# Reshaping a minibinder for a YPEB domain protein

The target is the peptidase propeptide and YPEB domain-containing protein from Roseibium suaedae.

Target sequence: MQMAKADDDDHERARRAVETEQVRPLAEILAKVRPSLPGRIIGTEFEEDDGRYIYEFKVISPNGRLRELHVDATSGEILSEEDD

Starting binder: SPPFRDIGINLRMEDGLIKVDVKISVNGEVIDESSRSFRTVDEAVAHIRRVIEGRGASVFLTNNDLRLAELHERVVELIL

Folding the sequences together gives this model.
């Protein structure tokens, strides 16, 4: 049962969370956060941890540093930003 | 009430080619599933645009391969 692609599991969890109104769709999250992001979004993942849903974005800043942004998928609030 | 439609898009590199995995679902039932290979970002974008346009679906996107940064950015623009 561990042979499923991680992306398939991520998409199914995200779909179910949106369908049950537990999270906002990716498009809404992107519209909310993109204007304030410190760079360009070049990677996206969806995580579930202890019942909390998080969109993870890889962002490359104008100075070329790669950072990982964690966004609460329910509220659209930026939770953290880390060097990647 | 209208059906809930979603499109899952995963981007990856395989054998030197861009791979785009697409899964289309309606009310949680997968109605289409494909994997397509492309040599260029432009070709991949054109394919994804055709997959997304006109469907009124919630789009889910994943990519964790930095070699696909340009493609990912262009797909984000399609979703917005």
């Amino acid at each position: 049962m561990q042979m499923a692609k991680a992306d398939d599991d991520d998409h199914e969890r995200a779909r179910r969370a949106v369908e049950t109104e537990q999270v906002r769709p990716l498009a809404e999250i992107l519209a909310k956060v993109r204007p304030s992001l410190p760079g360009r979004i070049i990677g996206t993942e969806f995580e579930e941890d202890d019942g909390r849903y998080i969109y993870e974005f890889k962002v490359i800043s104008p100075n070329g540093r790669l950072r990982e942004l964690h966004v609460d998928a329910t509220s659209g609030e930026i939770l953290s930003e880390e060097d990647d | 009430s209208p059906p809930f439609r979603d499109i899952g898009i995963n981007l990856r590199m395989e054998d030197g080619l861009i791979k785009v995995d697409v899964k289309i679902s309606v009310n949680g039932e997968v109605i289409d599933e494909s994997s397509r290979s492309f040599r260029t970002v432009d070709e991949a974008v054109a394919h994804i645009r055709r997959v997304i346009e006109g469907r009124g679906a919630s789009v889910f996107l994943t990519n964790n391969d930095l070699r696909l940064a340009e493609l990912h950015e262009r797909v984000v623009e399609l979703i917005l």

Every structure and outcome here comes from prediction, and none from measurement.

## The first loop and second helix

The first step puts histidine in place of Phe4, in the binder's opening loop, and leucine in place of Ala69, on its second helix. In the prediction, the pair appears to compromise binding severely. Phe4 lies against target Val18 and Glu19, and Ala69 against target Ile42, but the variant cannot be placed reliably. A more polar ring or a crowded helix could be responsible. The starting sequence remains the working design.

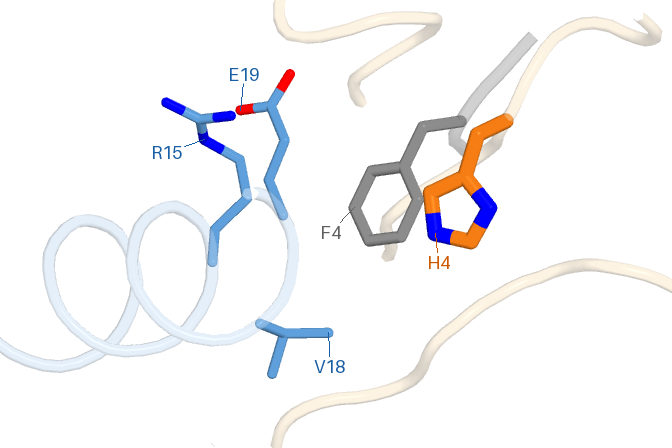
Histidine in place of Phe4, overlaid on the earlier pose near target Arg15, Val18 and Glu19, with the old side chain gray, the new one orange and target residues blue. Dashes in these pictures mark polar contacts in a single prediction; some don't hold up in repeat predictions, and the text doesn't count them.

Introducing serine in place of Glu73, on the same helix, keeps predicted affinity about level. Glutamate forms a salt bridge with target Arg40, while serine only grazes that residue and target Ile41. The bridge seems to add little, perhaps because water competes for both charges. The working design keeps Glu73.

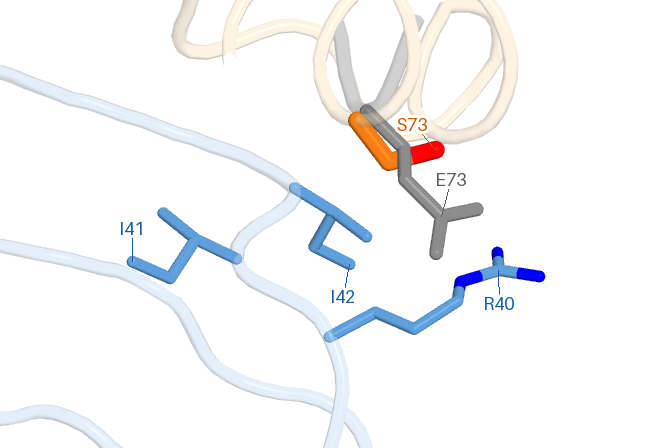
Serine in place of Glu73, beside target Arg40, Ile41 and Ile42.

## The sheet facing the target's first helix

With arginine in place of Lys23 on the binder's second strand and leucine in place of Phe60 on its fourth, the computed outcome is positive for binding. Arginine preserves the salt bridge to target Asp8 and adds packing against it. Leucine still meets target His11 and Ala14 but gives up the ring's contacts with target Arg15 and Val18. Either mutation could supply the gain, and both enter the working design.

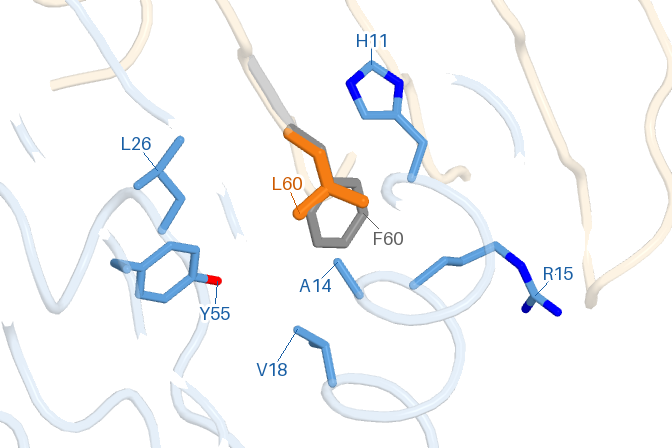
Leucine in place of Phe60, among target His11, Ala14, Arg15 and Val18.

Next comes glutamine in place of Leu60, which is predicted to bind more tightly than the working design. It rests on target Ala14 and Val18 and hydrogen bonds to target Tyr55 and the backbone of target Leu26. Reaching these polar groups, which leucine cannot bond with, plausibly outweighs the loss of binder Arg23's bridge to target Asp8. Gln60 is carried forward.

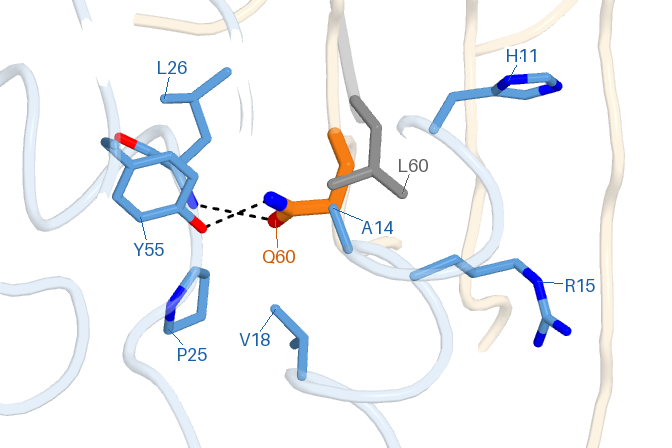
Glutamine in place of Leu60, with target Ala14, Val18, Leu26 and Tyr55.

As modelled, leucine in place of Gly8, on the first strand, appears to weaken binding greatly. Neither residue makes much contact, but binder Asp6, Arg23 and Ser25 lose interactions with target Glu19, Glu12 and Arg15, respectively. A side chain here may push the sheet away from the target helix. Gly8 stays.

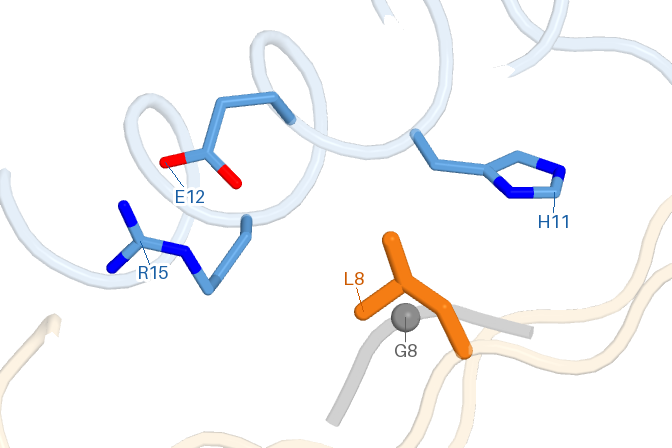
Leucine in place of Gly8, opposite target His11, Glu12 and Arg15.

Putting histidine in place of Thr62, on the fourth strand, lowers predicted affinity. Histidine retains threonine's packing on target Asp10 and His11, adds a hydrogen bond to that aspartate and reaches target Glu45. Elsewhere, however, binder Gln60 loses its bond to the target backbone, binder Ser25 its bond to target Glu19, and binder Leu66 its contact with target Ile42. The larger ring seems to gain locally at the expense of the overall fit, and it is dropped.

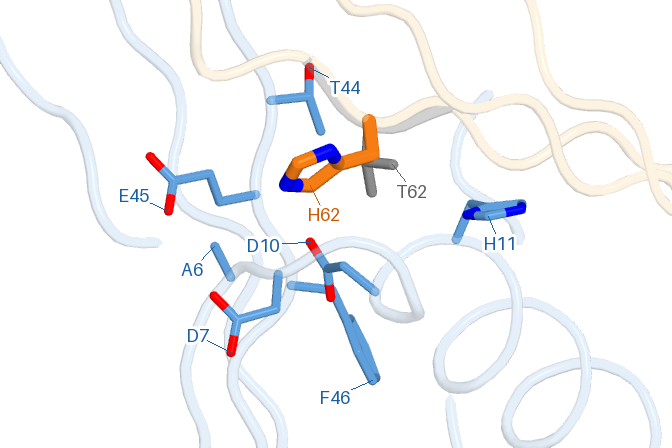
Histidine in place of Thr62, near target Asp10, His11 and Glu45.

For tyrosine in place of Arg23, the computed result is strongly negative for binding. In the working design, arginine now pairs with target Glu12. Tyrosine trades that salt bridge for packing on target His11, and binder Gln60 again loses its bond to the target backbone. This acidic stretch probably prefers a positive partner, and Arg23 remains.

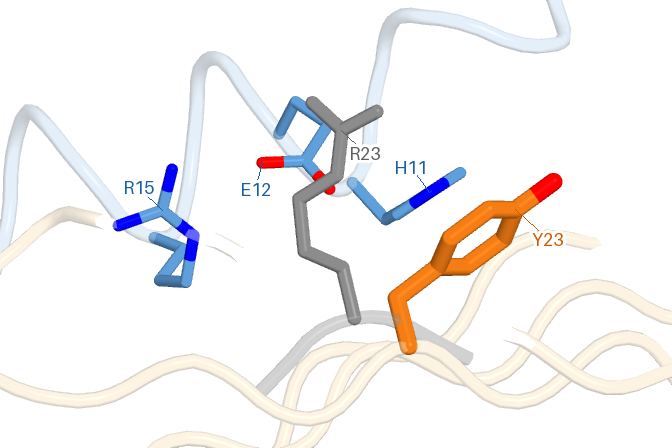
Tyrosine in place of Arg23, with target His11, Glu12 and Arg15.

## Across the helix and sheet

One step combines lysine in place of Arg23, methionine in place of Leu66 in a binder loop, and, on the second helix, aspartate in place of Glu73 and glycine in place of Val76. Binding is expected to be far looser, and all four are discarded. The variant has no trustworthy pose to inspect. Glycine removes the side chain that covers target Leu30 and tends to destabilize helices, which makes it a suspect, though its effect is not isolated.

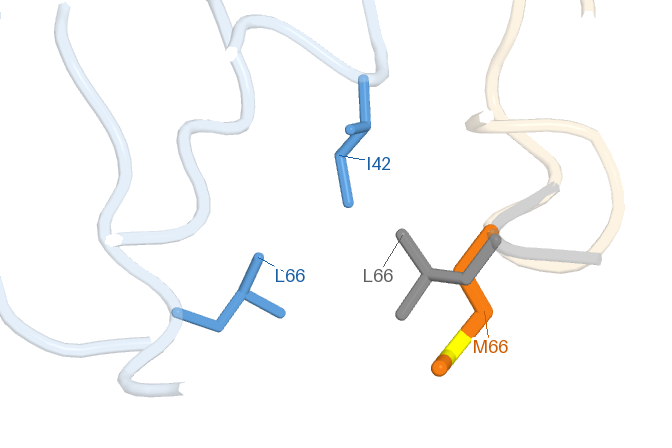
Methionine in place of binder Leu66, overlaid on the earlier pose beside the target's Ile42 and Leu66.

Back on the fourth strand, arginine in place of Gln60 appears to damage predicted binding badly. Glutamine fits against target Ala14 and Val18 while bonding to target Tyr55, whereas arginine yields no convincing complex. It may be too long for the site, or its charge may be unwelcome near target Arg15. The working design is unchanged.

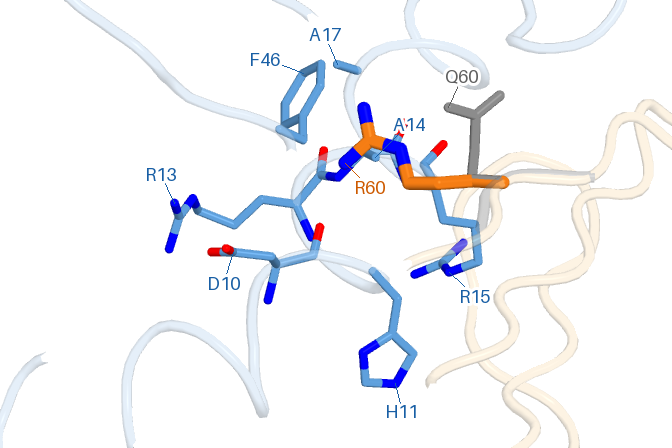
Arginine in place of Gln60, overlaid on the earlier pose near target His11, Ala14, Arg15 and Phe46.

Introducing glutamate in place of Ser25 and isoleucine in place of Glu29 in the sheet, with glutamine in place of Glu77 and isoleucine in place of Leu80 near the binder's end, sharply lowers predicted affinity. Before the change, Ser25 bonds to target Arg15 and Glu19, Glu29 makes little contact, Glu77 pairs with target Arg34, and Leu80 lies on target Leu30, Ala31 and Arg34. Afterward the pose is too uncertain to show which change matters. None is kept.

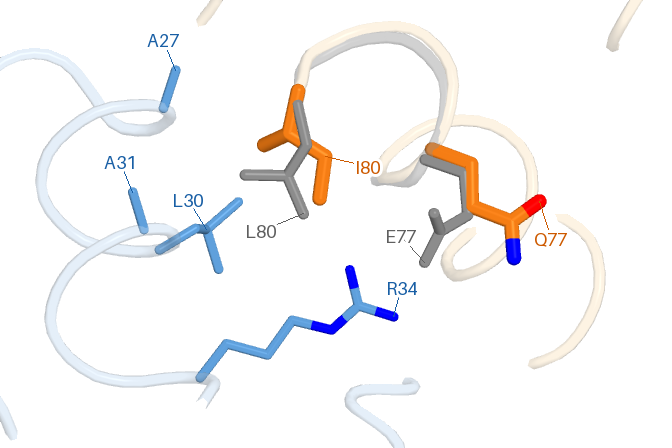
Isoleucine in place of Leu80 and glutamine in place of Glu77, overlaid on the earlier pose by target Ala27, Leu30, Ala31 and Arg34.

## The first strand and the interface edges

With tryptophan in place of Asp6, on the first strand, computed binding improves. Aspartate touches target Arg15 but also sits close to the like charge of target Glu19. Tryptophan removes that charge and spreads over target Ala14, Arg15 and Val18, so both reduced repulsion and better nonpolar packing may contribute. The pose shifts, bringing binder Phe4 back onto target Val18 and Glu19 and returning binder Arg23 from target Glu12 to Asp8. Trp6 joins the working design.

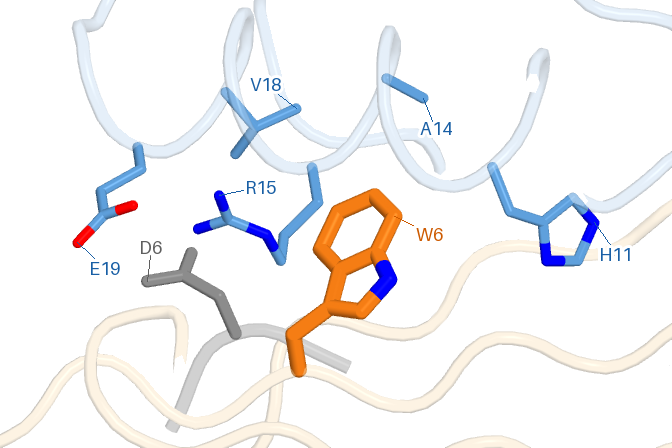
Tryptophan in place of Asp6, with target Ala14, Arg15, Val18 and Glu19.

Serine in place of Glu73 comes up again, and its predicted binding is probably indistinguishable from the working design's. This time a hydrogen bond to target Arg40 replaces the salt bridge, and binder Val76 picks up target Ile41. The charge again looks dispensable, though the mutation is not adopted at this step.

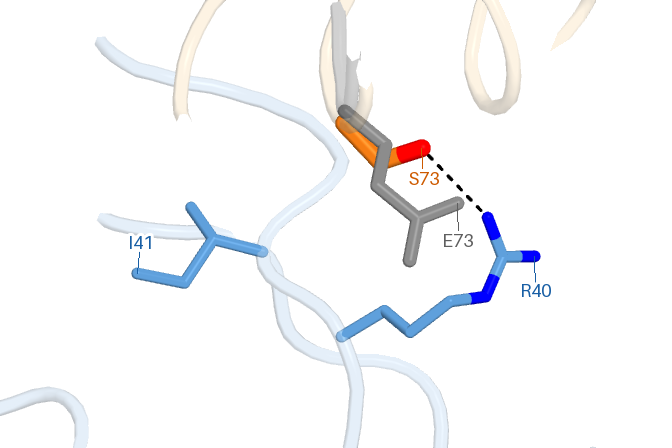
Serine in place of Glu73, next to target Arg40 and Ile41.

In the model, threonine in place of Ser35 on the third strand and proline in place of Ser58 on the fourth appear neutral together. Threonine meets target Met1 just as serine does, and position 58 only brushes the target with either residue. Little changes at the interface, and both serines stay.

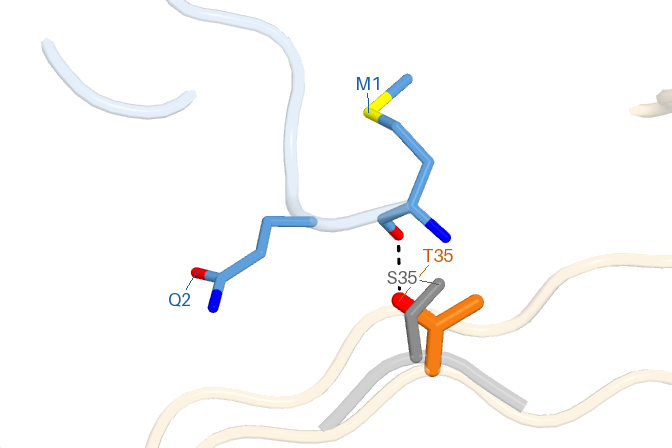
Threonine in place of Ser35, beside target Met1 and Gln2.

## The fourth strand and its surroundings

Restoring aspartate in place of Trp6 and phenylalanine in place of Gln60 greatly reduces predicted affinity. Aspartate forms a salt bridge with target Arg15, and phenylalanine covers target Ala14, Arg15 and Val18. These contacts apparently cannot make up for losing tryptophan's broad surface and glutamine's hydrogen bond to target Tyr55. Neither reversal is kept.

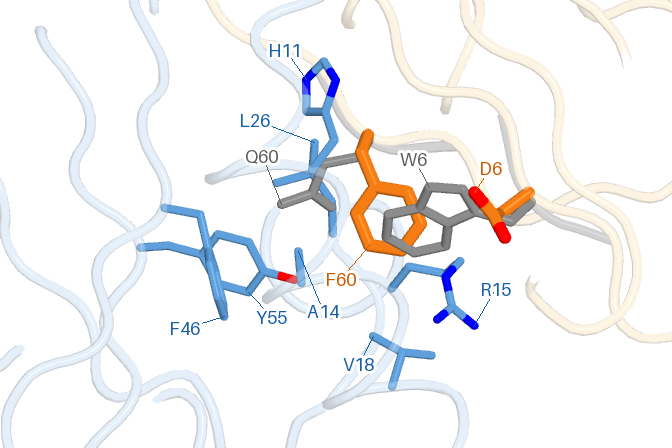
Phenylalanine in place of Gln60 and aspartate in place of Trp6, around target Ala14, Arg15, Val18 and Tyr55.

The next step brings lysine in place of Arg23, glutamate in place of Asp32, leucine in place of Gln60 and serine in place of Glu73. The computed outcome is positive for binding, and all four enter the working design. Lysine keeps the bridge to target Asp8, position 32 on the third strand has no lasting contact either way, and serine gives up the bridge to target Arg40. Leucine exchanges glutamine's contacts with target Ala14 and Tyr55 for packing on target His11 and Phe46.

Glutamine outranks leucine in the earlier direct comparison, so leucine may fit better in the pose that comes with Trp6. The accompanying mutations could also account for the gain.

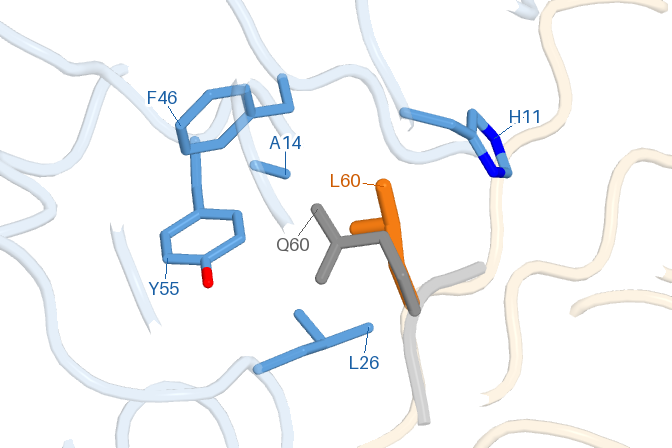
Leucine in place of Gln60, among target His11, Ala14, Phe46 and Tyr55.

A variant with aspartate in place of Glu14, glutamine in place of Lys23 and alanine in place of Leu61 in the sheet, plus valine in place of Glu77 on the helix, is predicted to bind far more loosely. No dependable pose emerges, and it is set aside. Of the replaced residues, only Lys23 has a firm contact, its bridge to target Asp8. Losing that charge may matter, as could changes to the binder's own fold.

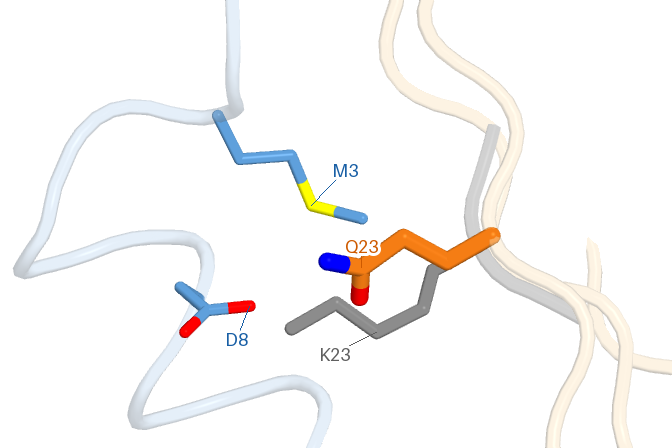
Glutamine in place of Lys23, overlaid on the earlier pose near target Met3 and Asp8.

By the prediction, methionine in place of Val59, on the fourth strand, appears neutral. Both side chains only skim target Leu26. Binder Leu60 gains contact with target Tyr55, and binder Leu80 with target Arg34, without evident benefit. Val59 is retained.

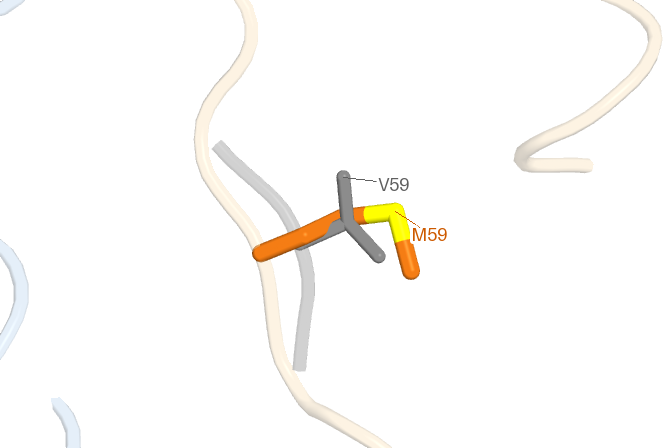
Methionine in place of Val59, with no target residue close enough to draw.

Introducing serine in place of Asp21, on the second strand, and aspartate in place of Leu60 lowers predicted affinity. Serine loses contact with target Met3. The new aspartate hydrogen bonds to target His11 and Tyr55 but leaves target Phe46, while binder Thr62 loses its hold on target His11. Burying a charge may cost more than the new bonds return, although the two mutations cannot be separated. Both are dropped.

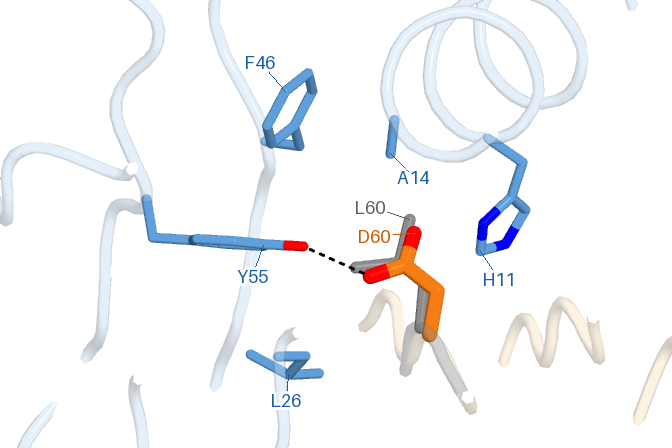
Aspartate in place of Leu60, with target His11, Phe46 and Tyr55.

For glutamine in place of Asn63, at the end of the fourth strand, computed binding is flat. Both residues bond to the backbone of target Ile42 and pair backbone to backbone with target Thr44. The longer amide seems to be tolerated without adding anything, and Asn63 stays.

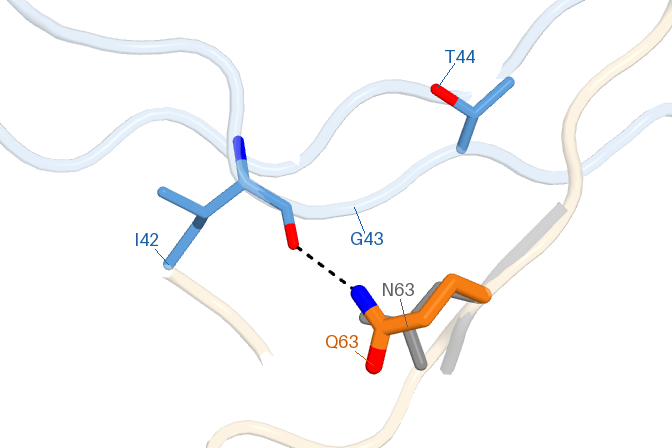
Glutamine in place of Asn63, alongside target Ile42, Gly43 and Thr44.

## The whole interface

The best design has tryptophan in place of Asp6, glutamate in place of Asp32, leucine in place of Phe60 and serine in place of Glu73, with position 23 back at lysine. It is predicted to bind far better than the start, and its interface is modelled with confidence.

Final binder: SPPFRWIGINLRMEDGLIKVDVKISVNGEVIEESSRSFRTVDEAVAHIRRVIEGRGASVLLTNNDLRLAELHSRVVELIL

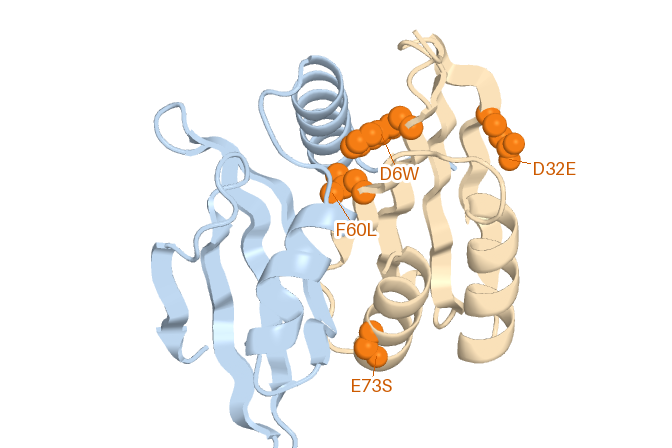
The final complex, with the target pale blue, the binder pale orange and side chains that differ from the start as orange spheres.

The predictions favor a binder that covers the nonpolar patch on the target's first helix, with Trp6 over target Ala14, Arg15 and Val18 and Phe4 alongside. They also favor tiny Gly8, compact Thr62 against target His11, and lysine or arginine at position 23 near target Asp8. Binder position 60 does best with a medium-sized, uncharged side chain, either glutamine for hydrogen bonding or leucine for packing.

The rest of the modelled interface persists from the start, though its parts are less well tested individually. Binder Asn63 and His72 bond to the backbone of the target strand from Ile41 to Thr44. Binder Ala69 rests on target Ile42, and the nonpolar Val76, Ile79 and Leu80 of the binder cover target Ala27, Leu30 and Ala31. A salt bridge from binder position 73 appears optional.

The predictions argue against bulk at binder positions 8 and 62, a charge at 60, an acid at 6 and loss of the positive charge at 23. On this target, a new hydrogen bond seems worthwhile only when the side chain making it also suits the surrounding space and charge.